The binder covered a patch of DNA-directed RNA polymerase subunit epsilon where a helix lies beside a strand. The helix offered two arginines among hydrophobic and acidic side chains, and the strand presented a leucine flanked by glutamates.

Target sequence: MIYKVFYQETKDSSPRREQTKTLYLDIDAQTELDGRIQARQLVEEKIAYNIELIELLSDKHLEYEKETGAFQLTEF

The starting design was a helical minibinder of 81 residues: QSRRERVKEWGRKSRRLVRQVRKLVVQKGKDPAALAELKKMVAAFEAFIESEPDSEDFELRAKKMANEIEAKAVKLAKRLQ

Computed backbone of the complex, before any changes:
Amino acid sequence: MIYKVFYQETKDSSPRREQTKTLYLDIDAQTELDGRIQARQLVEEKIAYNIELIELLSDKHLEYEKETGAFQLTEF
Amino acid sequence: QSRRERVKEWGRKSRRLVRQVRKLVVQKGKDPAALAELKKMVAAFEAFIESEPDSEDFELRAKKMANEIEAKAVKLAKRLQ
Repeated sequence: MIYKVFYQETKDSSPRREQTKTLYLDIDAQTELDGRIQARQLVEEKIAYNIELIELLSDKHLEYEKETGAFQLTEF
Repeated sequence: QSRRERVKEWGRKSRRLVRQVRKLVVQKGKDPAALAELKKMVAAFEAFIESEPDSEDFELRAKKMANEIEAKAVKLAKRLQ
């Protein structure tokens, strides 16, 4: 399952939108709930800054992200 | 996909996530108060989606609400597993 993570590299509790970054994770899990648990835990362990949202991508949405050239997997 | 449709999808995903966690709460017979709080948070998010004008602030606030629901739902699910 591919998760798109929106995050910021700032300690500011009210961050501006231009500070938002994204990364993509490939999580091997049997259920959506287990995948979300693993994805969130991994991001919280590796990224010291603010998580804005973790989004599970559908196959259609993933294909769109690949076509636009935005997609690149992150490995920690 | 428009900004409003994207935010509505986050609302639907938040509701689905809380339903998945509800199954664990029912199965384990534990933490009904935490589940009730999650249900209130999703209801508030859904009301926010319906009442707010479409703007960049709308999307940023929606992301924050969706993230808060997920963070709390994941924490509850981890405790129950």

The binder's first helix placed W10, K13, R16, L17, Q20 and V21 against the target. Its third helix set K63 and N67 at the strand, E70 at the target's R36 and R40, and V74, A77 and K78 along the target's I37. All structures and effects described here were computed, and none was tested by experiment. Each round altered the best design so far, the incumbent, with two swaps at once.

Round 1 introduced V21Q and N67I, and computed binding went down sharply. The binder's V21 had rested against the target's L33, while N67 had hydrogen bonded to the target's R40 and the backbone of I51. Isoleucine's side chain can make neither bond, but the variant could not be placed reliably, so its contacts were unknown. The starting design stayed.

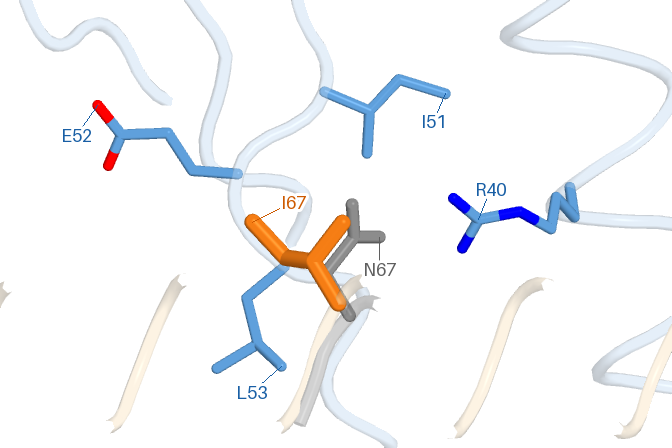
N67I, with the variant laid onto the earlier pose, shows the old side chain in gray, the new one in orange and target residues R40, I51, E52 and L53 in blue. Here and below, any dashes link polar atoms that lie close in one sampled model; the text counts only contacts that most of the models share.

In round 2, L60K and N67L were predicted to be severely damaging. Lysine brought a positive charge to where the binder's L60 had touched the target's R17, and leucine again removed the amide at position 67. Either could have hurt; no dependable binding arrangement emerged, and both were dropped.

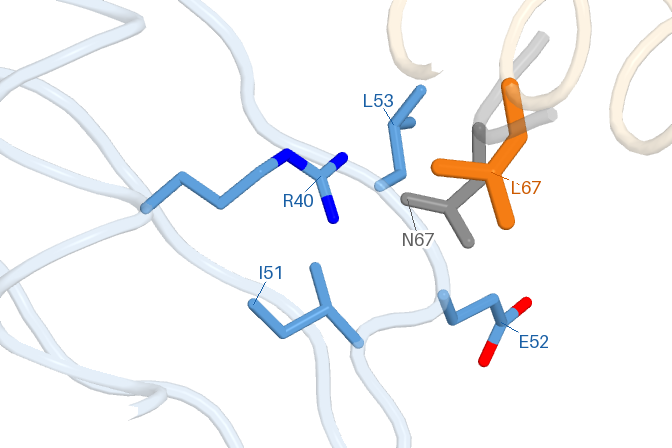
N67L is shown with target residues R40, I51, E52 and L53.

Round 3, with A71L and A77V, scored below the incumbent. The binder's L71 leaned on the target's R40, which alanine had only grazed, and V77 met the same L33 and I37 as before. Elsewhere, the binder's Q81 lost its hydrogen bond to the target's D34, and its K13 drew near the like-charged R36. The added bulk may have nudged the binder out of register, and both alanines were retained.

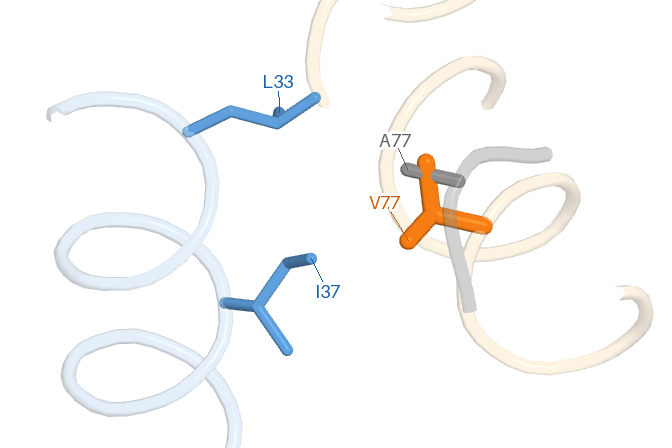
A77V is shown beside the target's L33 and I37.

V74I and A77K, in round 4, gave a design predicted to bind far more weakly, and it was discarded. The binder's V74 had nestled among the target's R36, I37 and R40, with A77 against L33 and I37. A larger side chain could crowd the first site, and a long, charged one seemed ill suited to the second, though the variant's placement was too uncertain to confirm either idea.

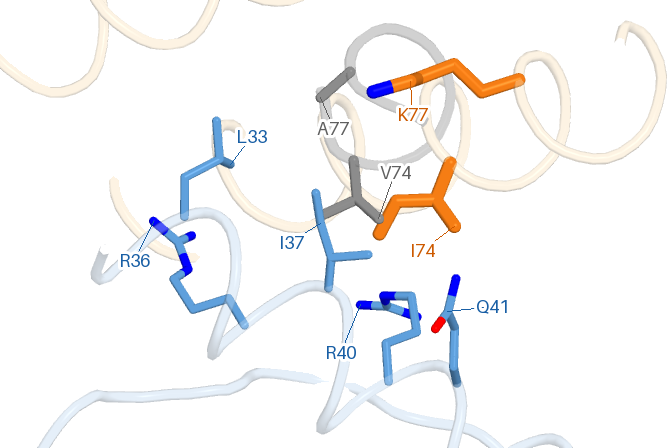
V74I and A77K are shown with the target's L33, R36, I37, R40 and Q41.

Round 5 paired K13Y with E70D, and computed binding went up. The binder's Y13 gave up lysine's salt bridge to the target's E55, but kept the hydrogen bond to the backbone of L56 and added packing against that residue. D70, one carbon shorter than glutamate, preserved the salt bridges to both target arginines and sat snugly against R36. Closer packing plausibly outweighed the lost charge pair, and this design became the incumbent.

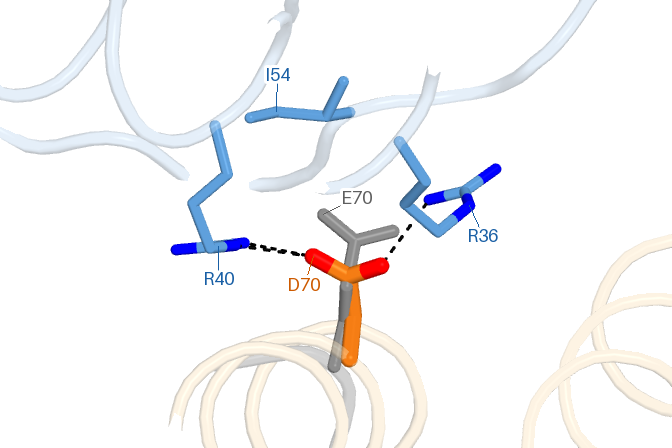
E70D is shown with the target's R36, R40 and I54.

The swaps of round 6, E9A and A66I, scored far below the new incumbent and were not kept. Removing the binder's E9 relieved a like-charge approach to the target's E55 and left no steady contact there. Position 66 went from brushing the target's L53 to brushing R36, and the binder as a whole adopted a different pose. The branched isoleucine may not have fitted the earlier arrangement.

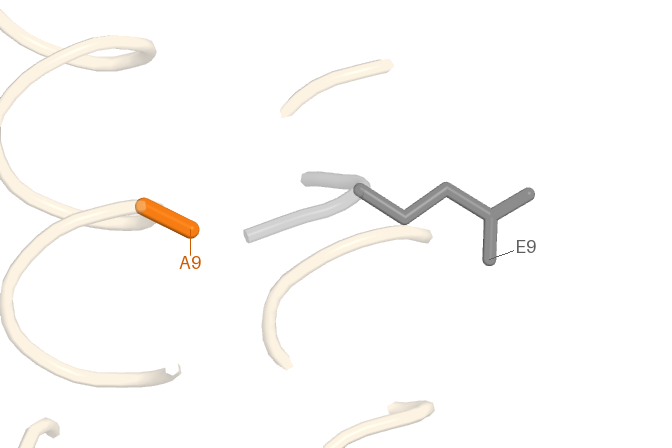
E9A is shown with the old binder laid onto the new pose, with no target residue close enough to draw.

In round 7, Y13Q with K78R was predicted to be advantageous. The binder's Q13 kept both interactions with the target's L56 and added a hydrogen bond to R36. R78 still lay along the target's I37, and now also hydrogen bonded to Q41. Each swap thus added a polar contact, and the nearness of the binder's E9 to E55 disappeared too. Both swaps were carried forward.

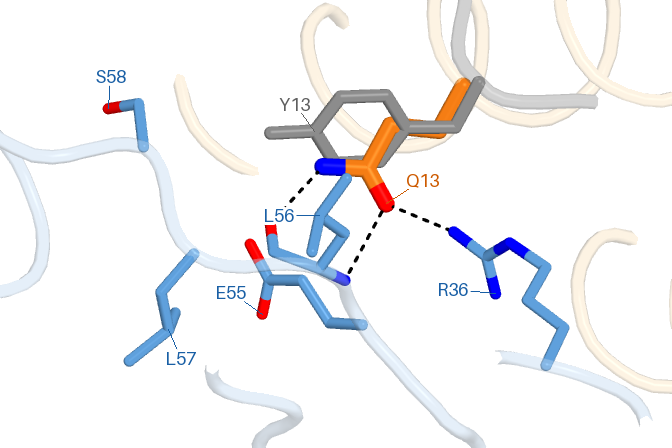
Y13Q is shown with target residues including R36, E55 and L56.

Computed binding went down in round 8, which tried Q20Y and V74D. The binder's Y20 still touched the target's L33 but lost glutamine's hydrogen bonds to E32 and the L33 backbone. D74 traded valine's packing for salt bridges to the target's R36 and R40, while the binder's D70 and N67 both lost their links to R40. The second acid seemed to compete for arginines that already had partners. The incumbent stood.

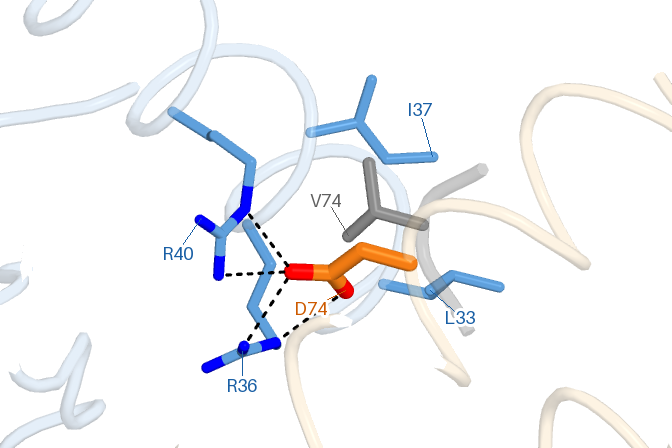
V74D is shown among the target's L33, R36, I37 and R40.

Round 9 brought L17F and N67F, and the design was predicted to bind much more weakly. The binder's F17 reached the target's L33 as well as R36, but Q20 and A77 lost their packing against L33. F67 spread over the target's R40, I51, E52 and L53, giving up both of asparagine's hydrogen bonds. Broader contact apparently did not repay these losses, and neither swap survived.

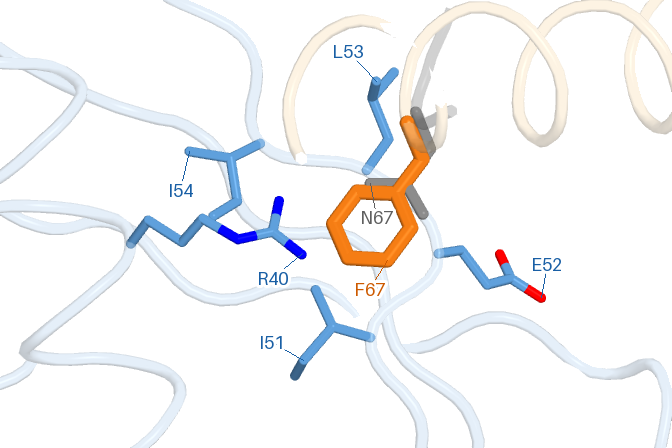
N67F is shown with the target's R40 and I51 through I54.

Q20M and R78Y were predicted to be tolerated in round 10, scoring about level with the incumbent, which stayed. The binder's M20 replaced hydrogen bonds with packing against the target's E32 and L33, and Y78 only skimmed I37 and Q41. Unless the two effects cancelled, the hydrogen bonds at these positions were dispensable.

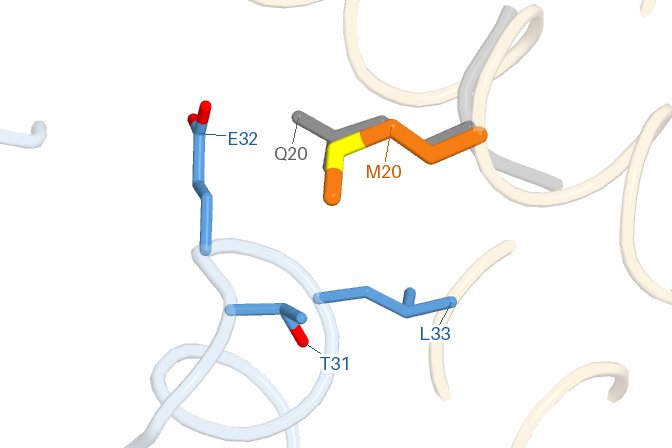
Q20M is shown beside the target's T31, E32 and L33.

With A66Y and Q81T in round 11, computed binding fell steeply. The binder's Y66 hydrogen bonded to the target's R36 and pressed against L53, where alanine had scarcely made contact. However, the shorter T81 lost the hydrogen bond to the target's D34, and the binder's Q20 let go of E32. The tyrosine may have gained its contacts by shifting the rest of the interface. Both swaps were rejected.

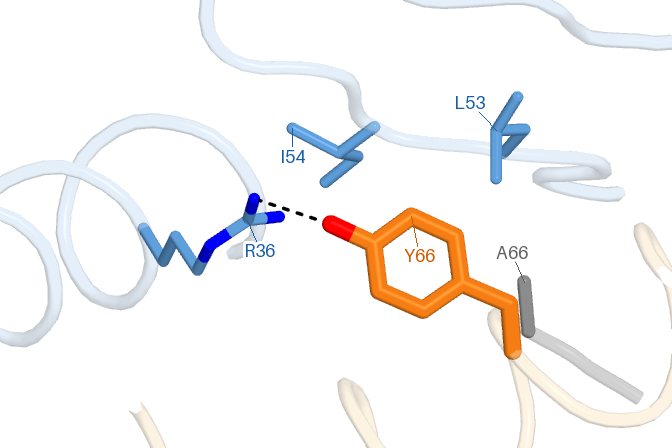
A66Y is shown with the target's R36, L53 and I54.

Round 12 combined W10Y with A66Y and also scored far below the incumbent, which was retained. The binder's Y10 covered the target's L53 and E55, as tryptophan had, but without the hydrogen bond to E55. Y66 repeated its contacts, while the binder's Q13, R16 and Q20 each lost one. Three different pairs had now enlarged A66 at heavy cost, suggesting that this position needed to stay small.

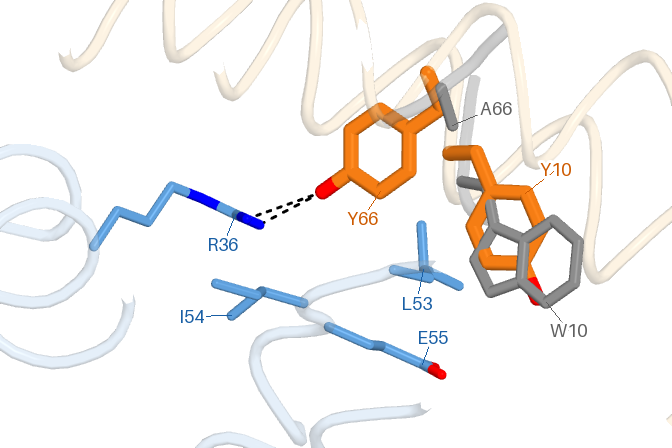
W10Y and A66Y are shown with the target's R36, L53, I54 and E55.

In round 13, W10F and D70W were predicted to be highly damaging. The binder's F10 touched only the target's E55, losing the hydrogen bond to it and the packing on L53. W70 lay across the target's R36, L53 and I54 but could not replace the two salt bridges, and the binder's N67 came away from the I51 backbone. Depriving the arginines of their acid was a likely cost, and the incumbent was unchanged.

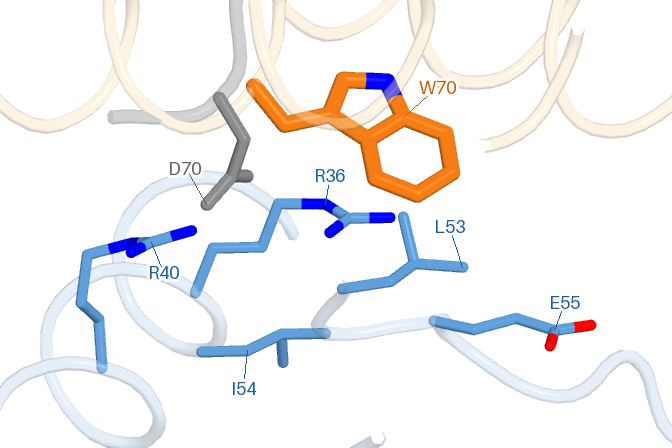
D70W is shown with the target's R36, R40, L53, I54 and E55.

Round 14 made R16P and K63R, and computed binding went down. The binder's P16 lost the salt bridge to the target's E32; proline also lacks the backbone NH that a helix uses for hydrogen bonding. R63 conserved the salt bridge to the target's E52 and contact with L53, though not with F6. The proline seemed the likelier cause, but both swaps were set aside.

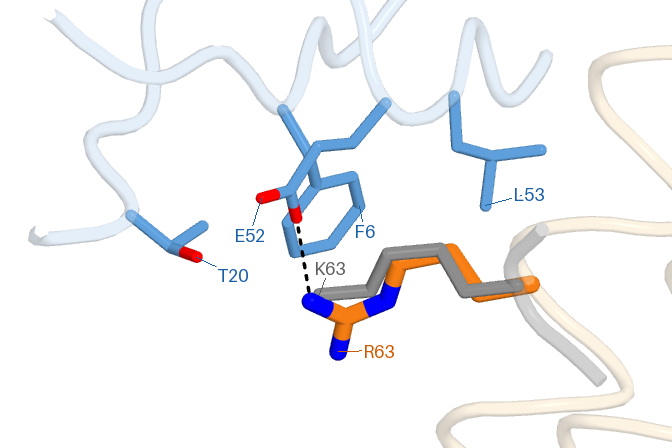
K63R is shown with the target's F6, T20, E52 and L53.

The design from round 15, carrying Q13Y and L17A, was predicted to bind more tightly and became the incumbent. The binder's Y13 now lay against the target's R36, E55 and L56, with a backbone hydrogen bond to R36, while A17 largely withdrew from that arginine. W10 gained contact with the target's F6, although N67 lost its bond to the I51 backbone. Tyrosine had been displaced in round 7, so its value probably depended on context: trimming position 17, one helical turn away, may have let the ring settle against R36.

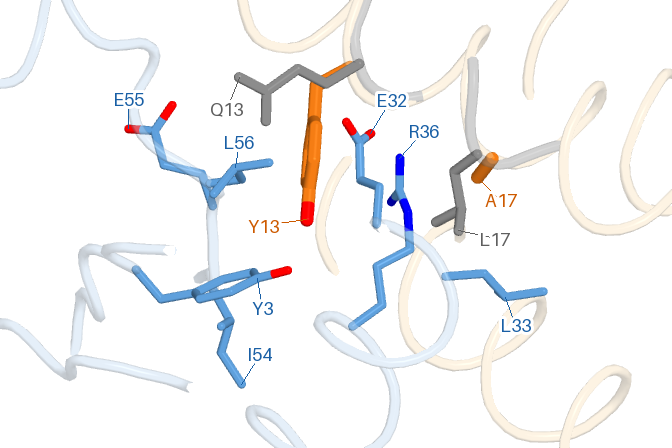
Q13Y and L17A are shown with target residues including L33, R36, E55 and L56.

Q20L and L24Y, in round 16, sent computed binding far down and were not adopted. The binder's Q20 had by then been hydrogen bonding to the target's E32 and R36, whereas leucine touched only L33. Y24 mostly lost the contact that L24 had made with that same target leucine. Both swaps thinned the interface around L33, which may explain the drop.

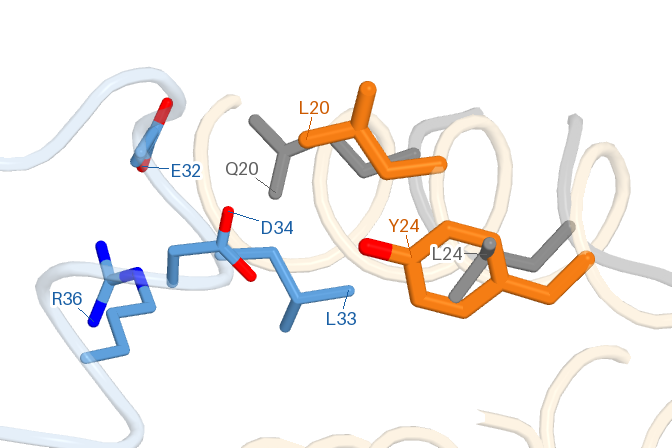
Q20L and L24Y are shown with the target's E32, L33, D34 and R36.

Round 17 tested W10V and N67H, which scored far below the incumbent and yielded no trustworthy pose. Valine was presumably too small to span the target's F6 and L53 as the binder's W10 had, and it could not hydrogen bond to E55. Histidine is polar, but its ring may not have matched asparagine's fit beside the target's R40.

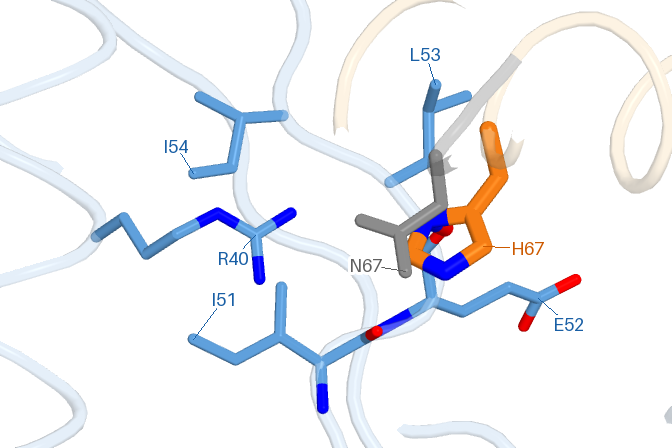
N67H is shown with the target's R40 and I51 through I54.

The best design was therefore that of round 15. It differed from the start by K13Y, L17A, E70D and K78R, had a confidently modelled interface, and was predicted to bind far more tightly.

Final sequence: QSRRERVKEWGRYSRRAVRQVRKLVVQKGKDPAALAELKKMVAAFEAFIESEPDSEDFELRAKKMANEIDAKAVKLARRLQ

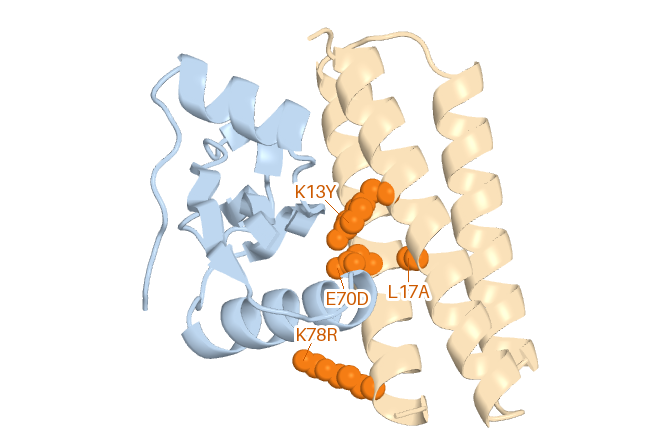
The final complex is shown with the target in pale blue, the binder in pale orange and the side chains that differ from the start as orange spheres.

Because swaps came in pairs, the preferences of single positions remained inferences. At the center of the patch, the predictions favored a short acid at binder position 70 bridging the target's R36 and R40, asparagine at 67 hydrogen bonding to R40, and valine at 74 against I37. On the first helix they favored tryptophan at 10 over the target's F6 and L53, and tyrosine at 13 together with alanine at 17. Positive residues at binder positions 16 and 63 met the target's E32 and E52, while Q20, L24 and A77 surrounded its L33 and Q81 reached its D34. Position 78 appeared less demanding, and its arginine was no longer among the final contacts.

The predictions argued against bulk at binder positions 66 and 77, hydrophobic or ring side chains at 67, smaller replacements for W10, a second acid at 74 and proline within the first helix. Above all, they favored compact side chains that preserved the polar network around the target's two arginines over larger ones that merely touched more surface.